Side-chain swaps in a nanobody against a Haloglomus oxidase family protein

The target, a pyridoxamine 5'-phosphate oxidase family protein from Haloglomus (possibly one domain of it): MPDRIGYRMVQDDVLALVREQGHGVLSLASGNRAYGVPISYGYDADGERFVLEFVSTADSKKRAFVADSTEVTLTIQDVQGPDTWRSAIATGTLHPLTEDDVSDRLAALFFSQATDIAKEARWTEFEGFQRDWYELRVTELSGRQATKEPVSR

The starting nanobody, numbered sequentially along its chain: QVQLQESGGGLVQPGGSLRLSCSASGSDFIFYLMGWYRQALGKQRELVANIFDDGRTYYIDSVKGRFTISRDNAKNMVYLQMNSLKPEDTAVYFCNAIQLPPRRGGGFSKYWGQGTQVTVSS

Predicted starting complex, target first:
Amino acid sequence: MPDRIGYRMVQDDVLALVREQGHGVLSLASGNRAYGVPISYGYDADGERFVLEFVSTADSKKRAFVADSTEVTLTIQDVQGPDTWRSAIATGTLHPLTEDDVSDRLAALFFSQATDIAKEARWTEFEGFQRDWYELRVTELSGRQATKEPVSR
Amino acid sequence: QVQLQESGGGLVQPGGSLRLSCSASGSDFIFYLMGWYRQALGKQRELVANIFDDGRTYYIDSVKGRFTISRDNAKNMVYLQMNSLKPEDTAVYFCNAIQLPPRRGGGFSKYWGQGTQVTVSS
Repeated sequence: MPDRIGYRMVQDDVLALVREQGHGVLSLASGNRAYGVPISYGYDADGERFVLEFVSTADSKKRAFVADSTEVTLTIQDVQGPDTWRSAIATGTLHPLTEDDVSDRLAALFFSQATDIAKEARWTEFEGFQRDWYELRVTELSGRQATKEPVSR
Repeated sequence: QVQLQESGGGLVQPGGSLRLSCSASGSDFIFYLMGWYRQALGKQRELVANIFDDGRTYYIDSVKGRFTISRDNAKNMVYLQMNSLKPEDTAVYFCNAIQLPPRRGGGFSKYWGQGTQVTVSS
């Protein structure tokens, strides 16, 4: 039995996992309090950043934690069975994007990769909700997998 | 709710051209982000080009200048003109439609065609 859970992935395989999943859990912090939020994303490898879409109310706990967080993590997983799993963790800082900051390239990238995790949600429940765009500027991105060989090869 | 059907794939020599077509059936075609994706054998599906509801386009670097995406909203058609084809363009090409969320909320839905094979071989 190895001392660690899984094997470290080579970077190309980490990027493949990131591009395939399009969703994960963003871990935010305010002081010693943590708050995890499921989100959809696209990954811009050239810019070493994730493009994130937040949907929230103006007074939401999510919005307060985003304002307080300095360093955040994004956890991305693909679990197909007990012996077939991959996970990645991105660490970095969040920065807001205006509508002008979201170029056609970034929009195409986001929508091509993102998984709509709210697909089954009733949109009438979103009255008073606002859509905000953020980038996660990555300082570290690593992954682990169940075996030494890449899952798809 | 949209159904997509691709056509126009085939075998072509390097440097040749093909025009792919995608017919869309269902309501509200004009509000969808349309796109072409491709998947080479043993590789992940990748974006090739998008065309937004207002006509804005995006292309990946490897096809920019060689491929042109267009749409005809009156006929519910999306096209991909592929010029100067290379062996590395060999793939199954998929039409894609993304129902964009309303301005203040909502999710998005992705719809895929069945794909059309493009083979570039000397």

The site spanned a target helix around Phe111, the following loop and nearby strands. The binder's CDR2 lay against target Asp104 through Ala108, CDR1 and CDR3 met at Phe111, and CDR3 reached Asp116 and Arg131. All structures and outcomes here were computed, and none was confirmed by experiment. Each round altered the best design so far, called the parent.

1. S109F changed a binder CDR3 serine with no steady target contact. Against the parent, it likely tied on predicted binding and was not kept. The new ring packed on target Trp123, as did binder Gln99 and Pro102, but these contacts brought no apparent benefit.

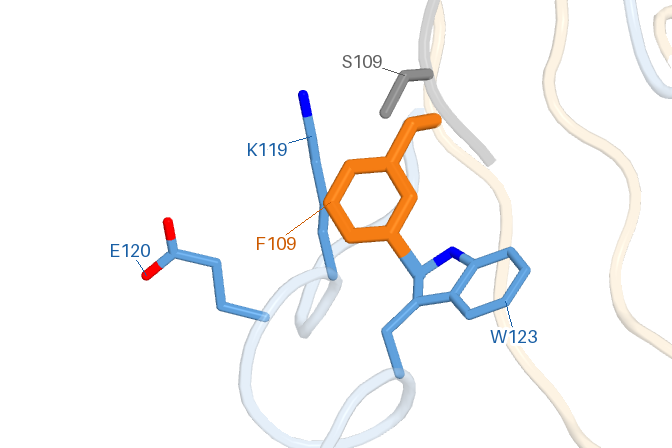
S109F beside target Lys119, Glu120 and Trp123, with the old side chain gray, the new one orange and target residues blue. In every panel, a dashed line is a polar contact in that particular model; only those that persist from model to model count as bonds in the text.

2. Q99R replaced a CDR3 glutamine that had no lasting hold on the target. The prediction flagged it as probably tighter, and it became the parent. Arg99 made no steady contact either, but binder Phe108 gained packing on target Thr115, so the benefit may have come indirectly, through the loop's shape.

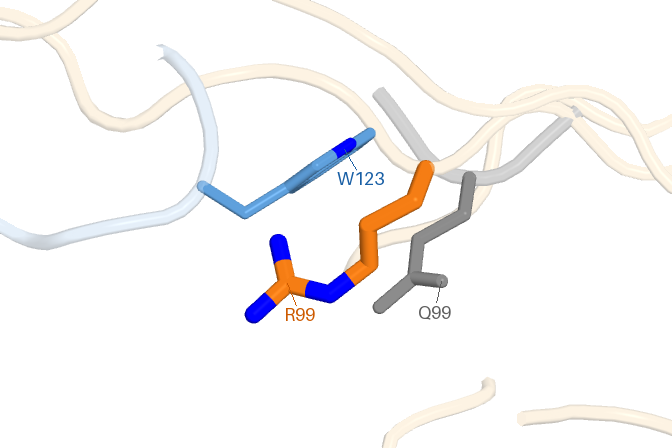
Q99R with target Trp123.

3. P102R replaced a CDR3 proline, also without a steady contact. In predicted binding, the advantage went to the parent. Arg102 found no partner, and contacts did not explain the loss. Proline restricts the backbone, so removing it may have loosened the loop.

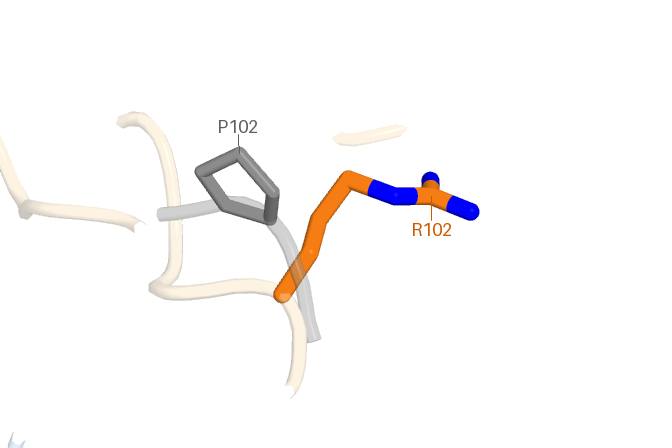
P102R, with no target residue close enough to draw.

4. F52L/G107N changed CDR2 Phe52, which packed on target Ala107, and CDR3 Gly107, which grazed target Glu53, Val55 and Trp123. Against the parent, the pair likely lost heavily on predicted binding. No reliable pose emerged, and this round alone could not separate the two swaps.

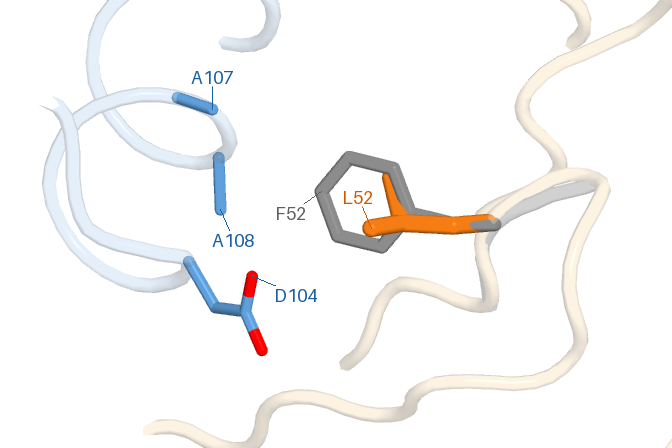
F52L laid onto the parent's pose, near target Asp104, Ala107 and Ala108.

5. K110R changed a CDR3 lysine that hydrogen-bonded to the backbone of target Phe111, Ser112 and Ala114. It came out as probably far looser in the prediction and was dropped. The variant could not be placed with confidence. Lysine's compact ammonium group may have suited the carbonyls at this helix end better than arginine's broad, flat tip.

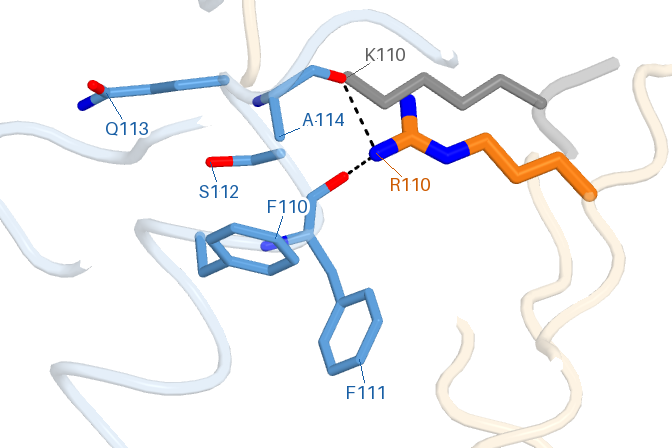
K110R beside target Phe110 through Ala114.

6. F52L, now alone, replaced the binder ring resting on target Ala107. The predicted advantage lay with the parent by a wide margin. The pose was again uncertain, so this swap was enough to account for round 4, though G107N was not thereby cleared. A flat ring probably covered the small alanine better than branched leucine could.

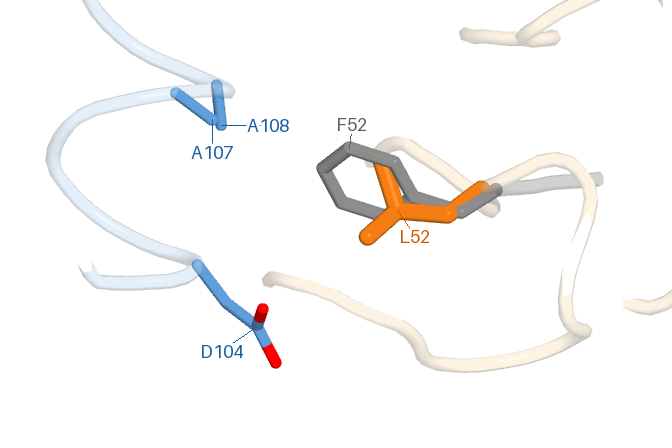
F52L superimposed on the parent's pose, with target Asp104, Ala107 and Ala108.

7. G107A added a methyl group where the binder's glycine brushed target Glu53, Val55 and Trp123. Against the parent, it likely lost on predicted binding. Ala107 packed on target Lys119, and binder Pro101 gained contact with target Phe111. Perhaps so small a group buried too little surface to repay the loss of glycine's backbone freedom.

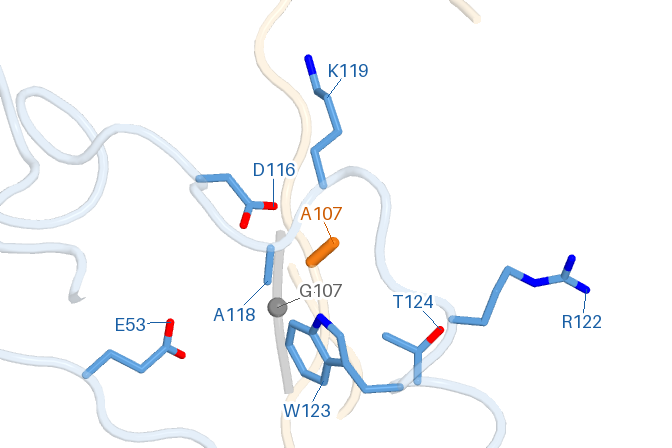
G107A among target residues including Glu53, Ala118, Lys119 and Trp123.

8. Y58K replaced a CDR2 tyrosine that packed on target Arg105 and Ala108. The prediction marked it as probably much looser, and it was discarded. No dependable pose was found. Lysine removed a broad packing surface and would have put a positive charge near Arg105, and either could have hurt.

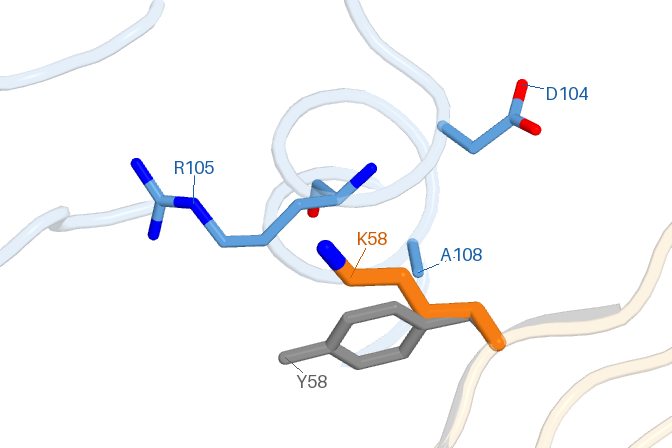
Y58K laid onto the parent's pose, near target Asp104, Arg105 and Ala108.

9. S109M changed the binder serine that, in this parent, only skimmed target Asp116. On predicted binding it was a tie, and the parent stayed. Met109 packed on target Trp123, as phenylalanine had, suggesting that reaching the tryptophan from this position was worth little.

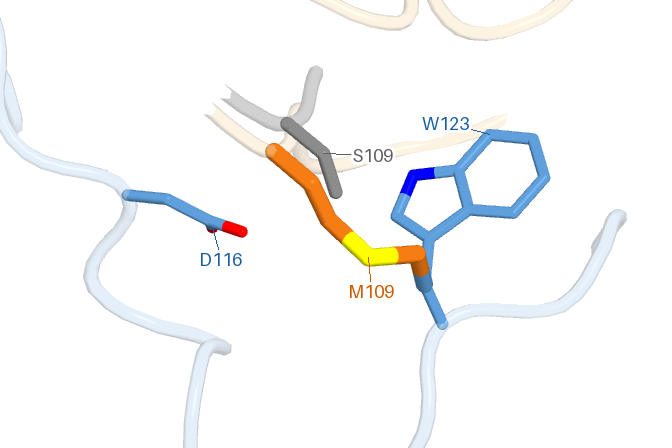
S109M with target Asp116 and Trp123.

10. G107F put an aromatic ring in place of the binder glycine that lightly touched target Glu53, Val55 and Trp123. Against the parent, it likely won on predicted binding and was carried forward. Phe107 packed on target Val55, Ala118, Trp123, Phe126 and Phe129, and its backbone hydrogen-bonded to Trp123. The ring apparently filled a hydrophobic hollow that alanine was too small to exploit.

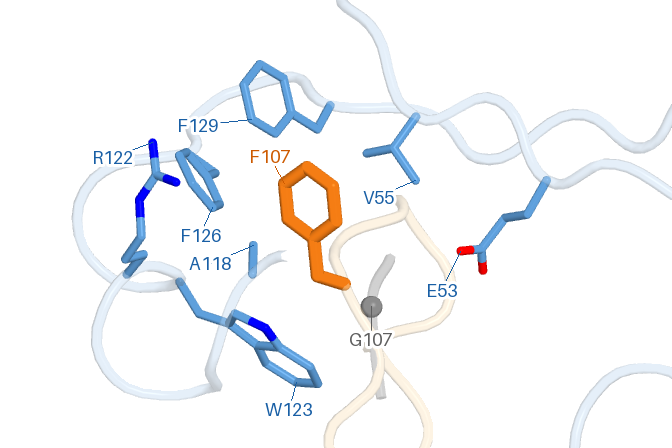
G107F among target residues including Val55, Ala118, Trp123, Phe126 and Phe129.

11. S109T altered the binder serine, which now hydrogen-bonded to the backbone of target Glu120. It was flagged as probably far looser in the prediction and was rejected. Thr109 held no steady contact. Binder Phe108 lost its packing on target Ser40, and a backbone hydrogen bond to target Asp116 passed from Lys110 to Phe108, while Pro101 gained target Phe111. Threonine branches next to the backbone, unlike serine, phenylalanine or methionine, and may have distorted the loop, although the larger residues were tried in earlier parents.

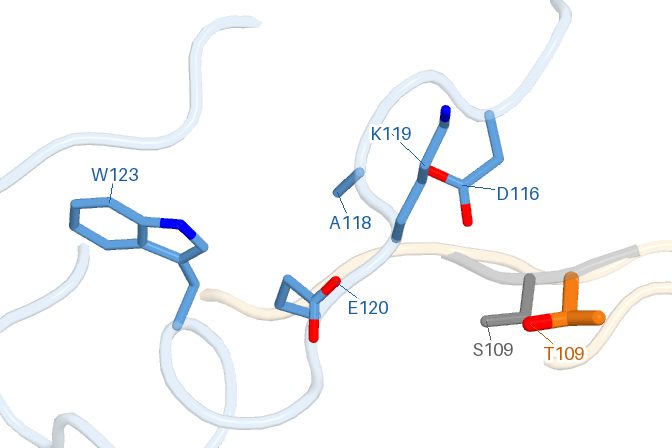
S109T near target Asp116, Glu120 and Trp123.

12. F29S/L33I changed two CDR1 residues: Phe29, with no steady contact, and Leu33, which packed on target Phe111. The variant took a large predicted advantage and became the parent. Ser29 remained off the interface, Ile33 kept the Phe111 contact, and binder Tyr32 joined it. At target Arg131, binder Leu100 gained packing and Pro101 traded packing for a backbone hydrogen bond. Binder Leu47 left target Ala108. The loops may have seated better around Phe111, but neither swap could be credited alone.

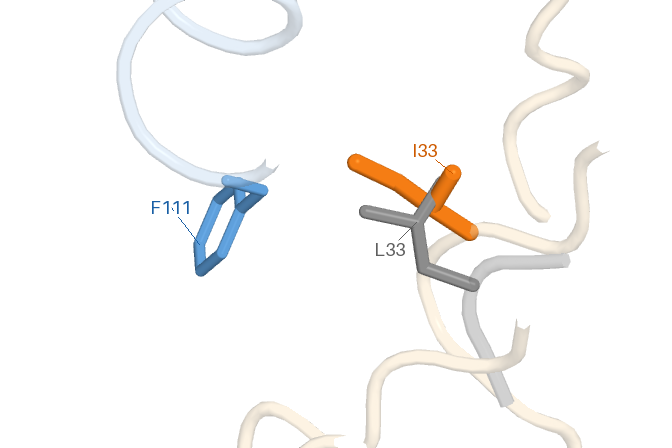
L33I beside target Phe111.

13. F107N replaced the binder ring, now packed on target Val55, Ile117 and Ala118. Against the parent, it likely lost on predicted binding. Asn107 retained only Ala118. Binder Arg103 gained a salt bridge to target Glu127 but lost packing on Gln130, and both it and Pro101 lost backbone hydrogen bonds to Arg131. A small polar amide was probably a poor filler for the hydrophobic hollow.

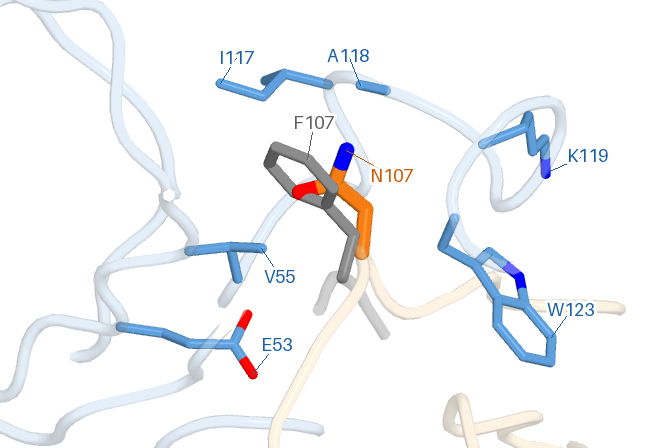
F107N among target residues including Val55, Ile117 and Ala118.

14. Y58D/K110N replaced binder Tyr58, which rested on target Arg105 and Ala108, and Lys110, which bonded to the target backbone at Phe111, Ser112 and Ala114 and also engaged Asp116. The pair was predicted to be far looser and was set aside. No trustworthy pose emerged. Aspartate lacked the ring, and asparagine lacked lysine's reach and charge, but their effects could not be separated.

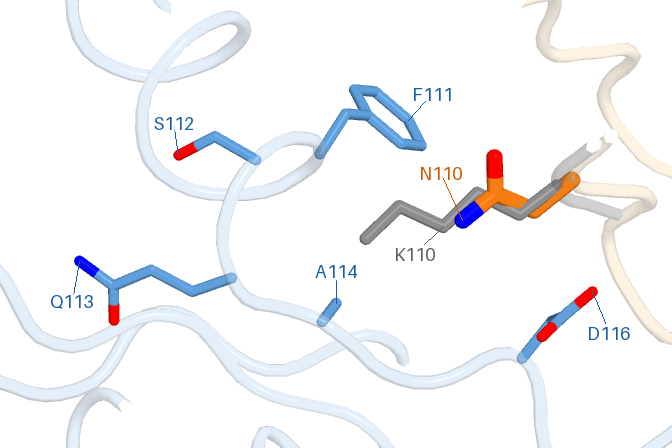
K110N laid onto the parent's pose, with target Phe111 through Ala114 and Asp116.

15. K110R revisited the binder lysine, still bonded to target Phe111, Ser112, Ala114 and Asp116. The parent held a large advantage in predicted binding. Arg110 kept hydrogen bonds to the Phe111 and Ala114 backbone but lost Ser112 and Asp116. Binder Pro101 and Arg103 also lost backbone bonds to target Arg131, and Arg103 left Gln130. The bulkier tip may have shifted CDR3, so matching the charge was evidently not enough.

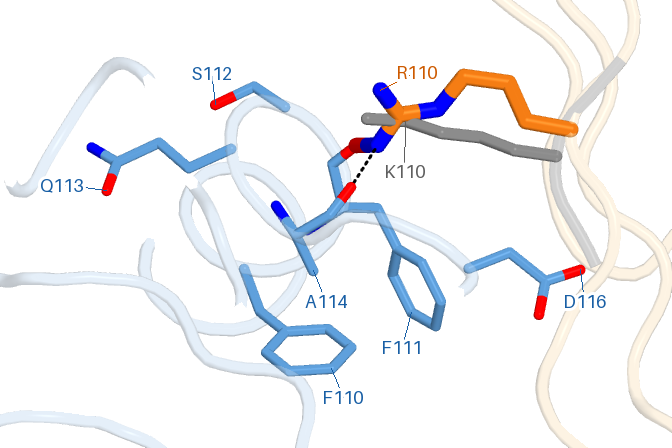
K110R beside target Phe110 through Ala114 and Asp116.

The best design overall came from round 12 and carried F29S/L33I/Q99R/G107F: QVQLQESGGGLVQPGGSLRLSCSASGSDSIFYIMGWYRQALGKQRELVANIFDDGRTYYIDSVKGRFTISRDNAKNMVYLQMNSLKPEDTAVYFCNAIRLPPRRGGFFSKYWGQGTQVTVSS

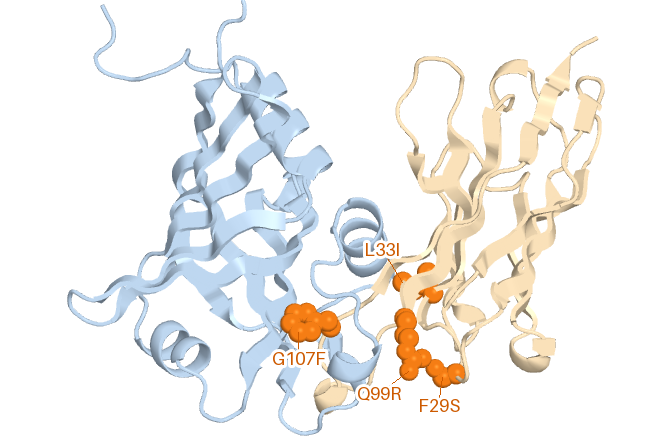
The final complex, with the target pale blue, the binder pale orange and side chains that differ from the start as orange spheres.

This design was predicted to bind far better than the start, with a confidently modelled interface. The predictions favored surrounding target Phe111 with aromatic and aliphatic side chains, supplied by binder Tyr32, Ile33, Ile98, Leu100 and Phe108. Along the same helix, they favored rings at binder positions 52 and 58, with Arg56 pairing with target Asp104. In CDR3, they favored lysine specifically at 110, bonded to the backbone at the helix end, and a large hydrophobic ring at 107, against target Val55 and Ala118. Binder Pro101, Arg103 and Gly106 held target Arg131 through backbone hydrogen bonds, and Arg99 helped without a steady contact of its own.

The predictions disfavored leucine at binder position 52, lysine at 58, arginine at 102 or 110, alanine or asparagine at 107, and threonine at 109. Even conservative swaps were costly where the fit seemed to depend on shape, while extra packing on target Trp123 from position 109 earned no predicted gain.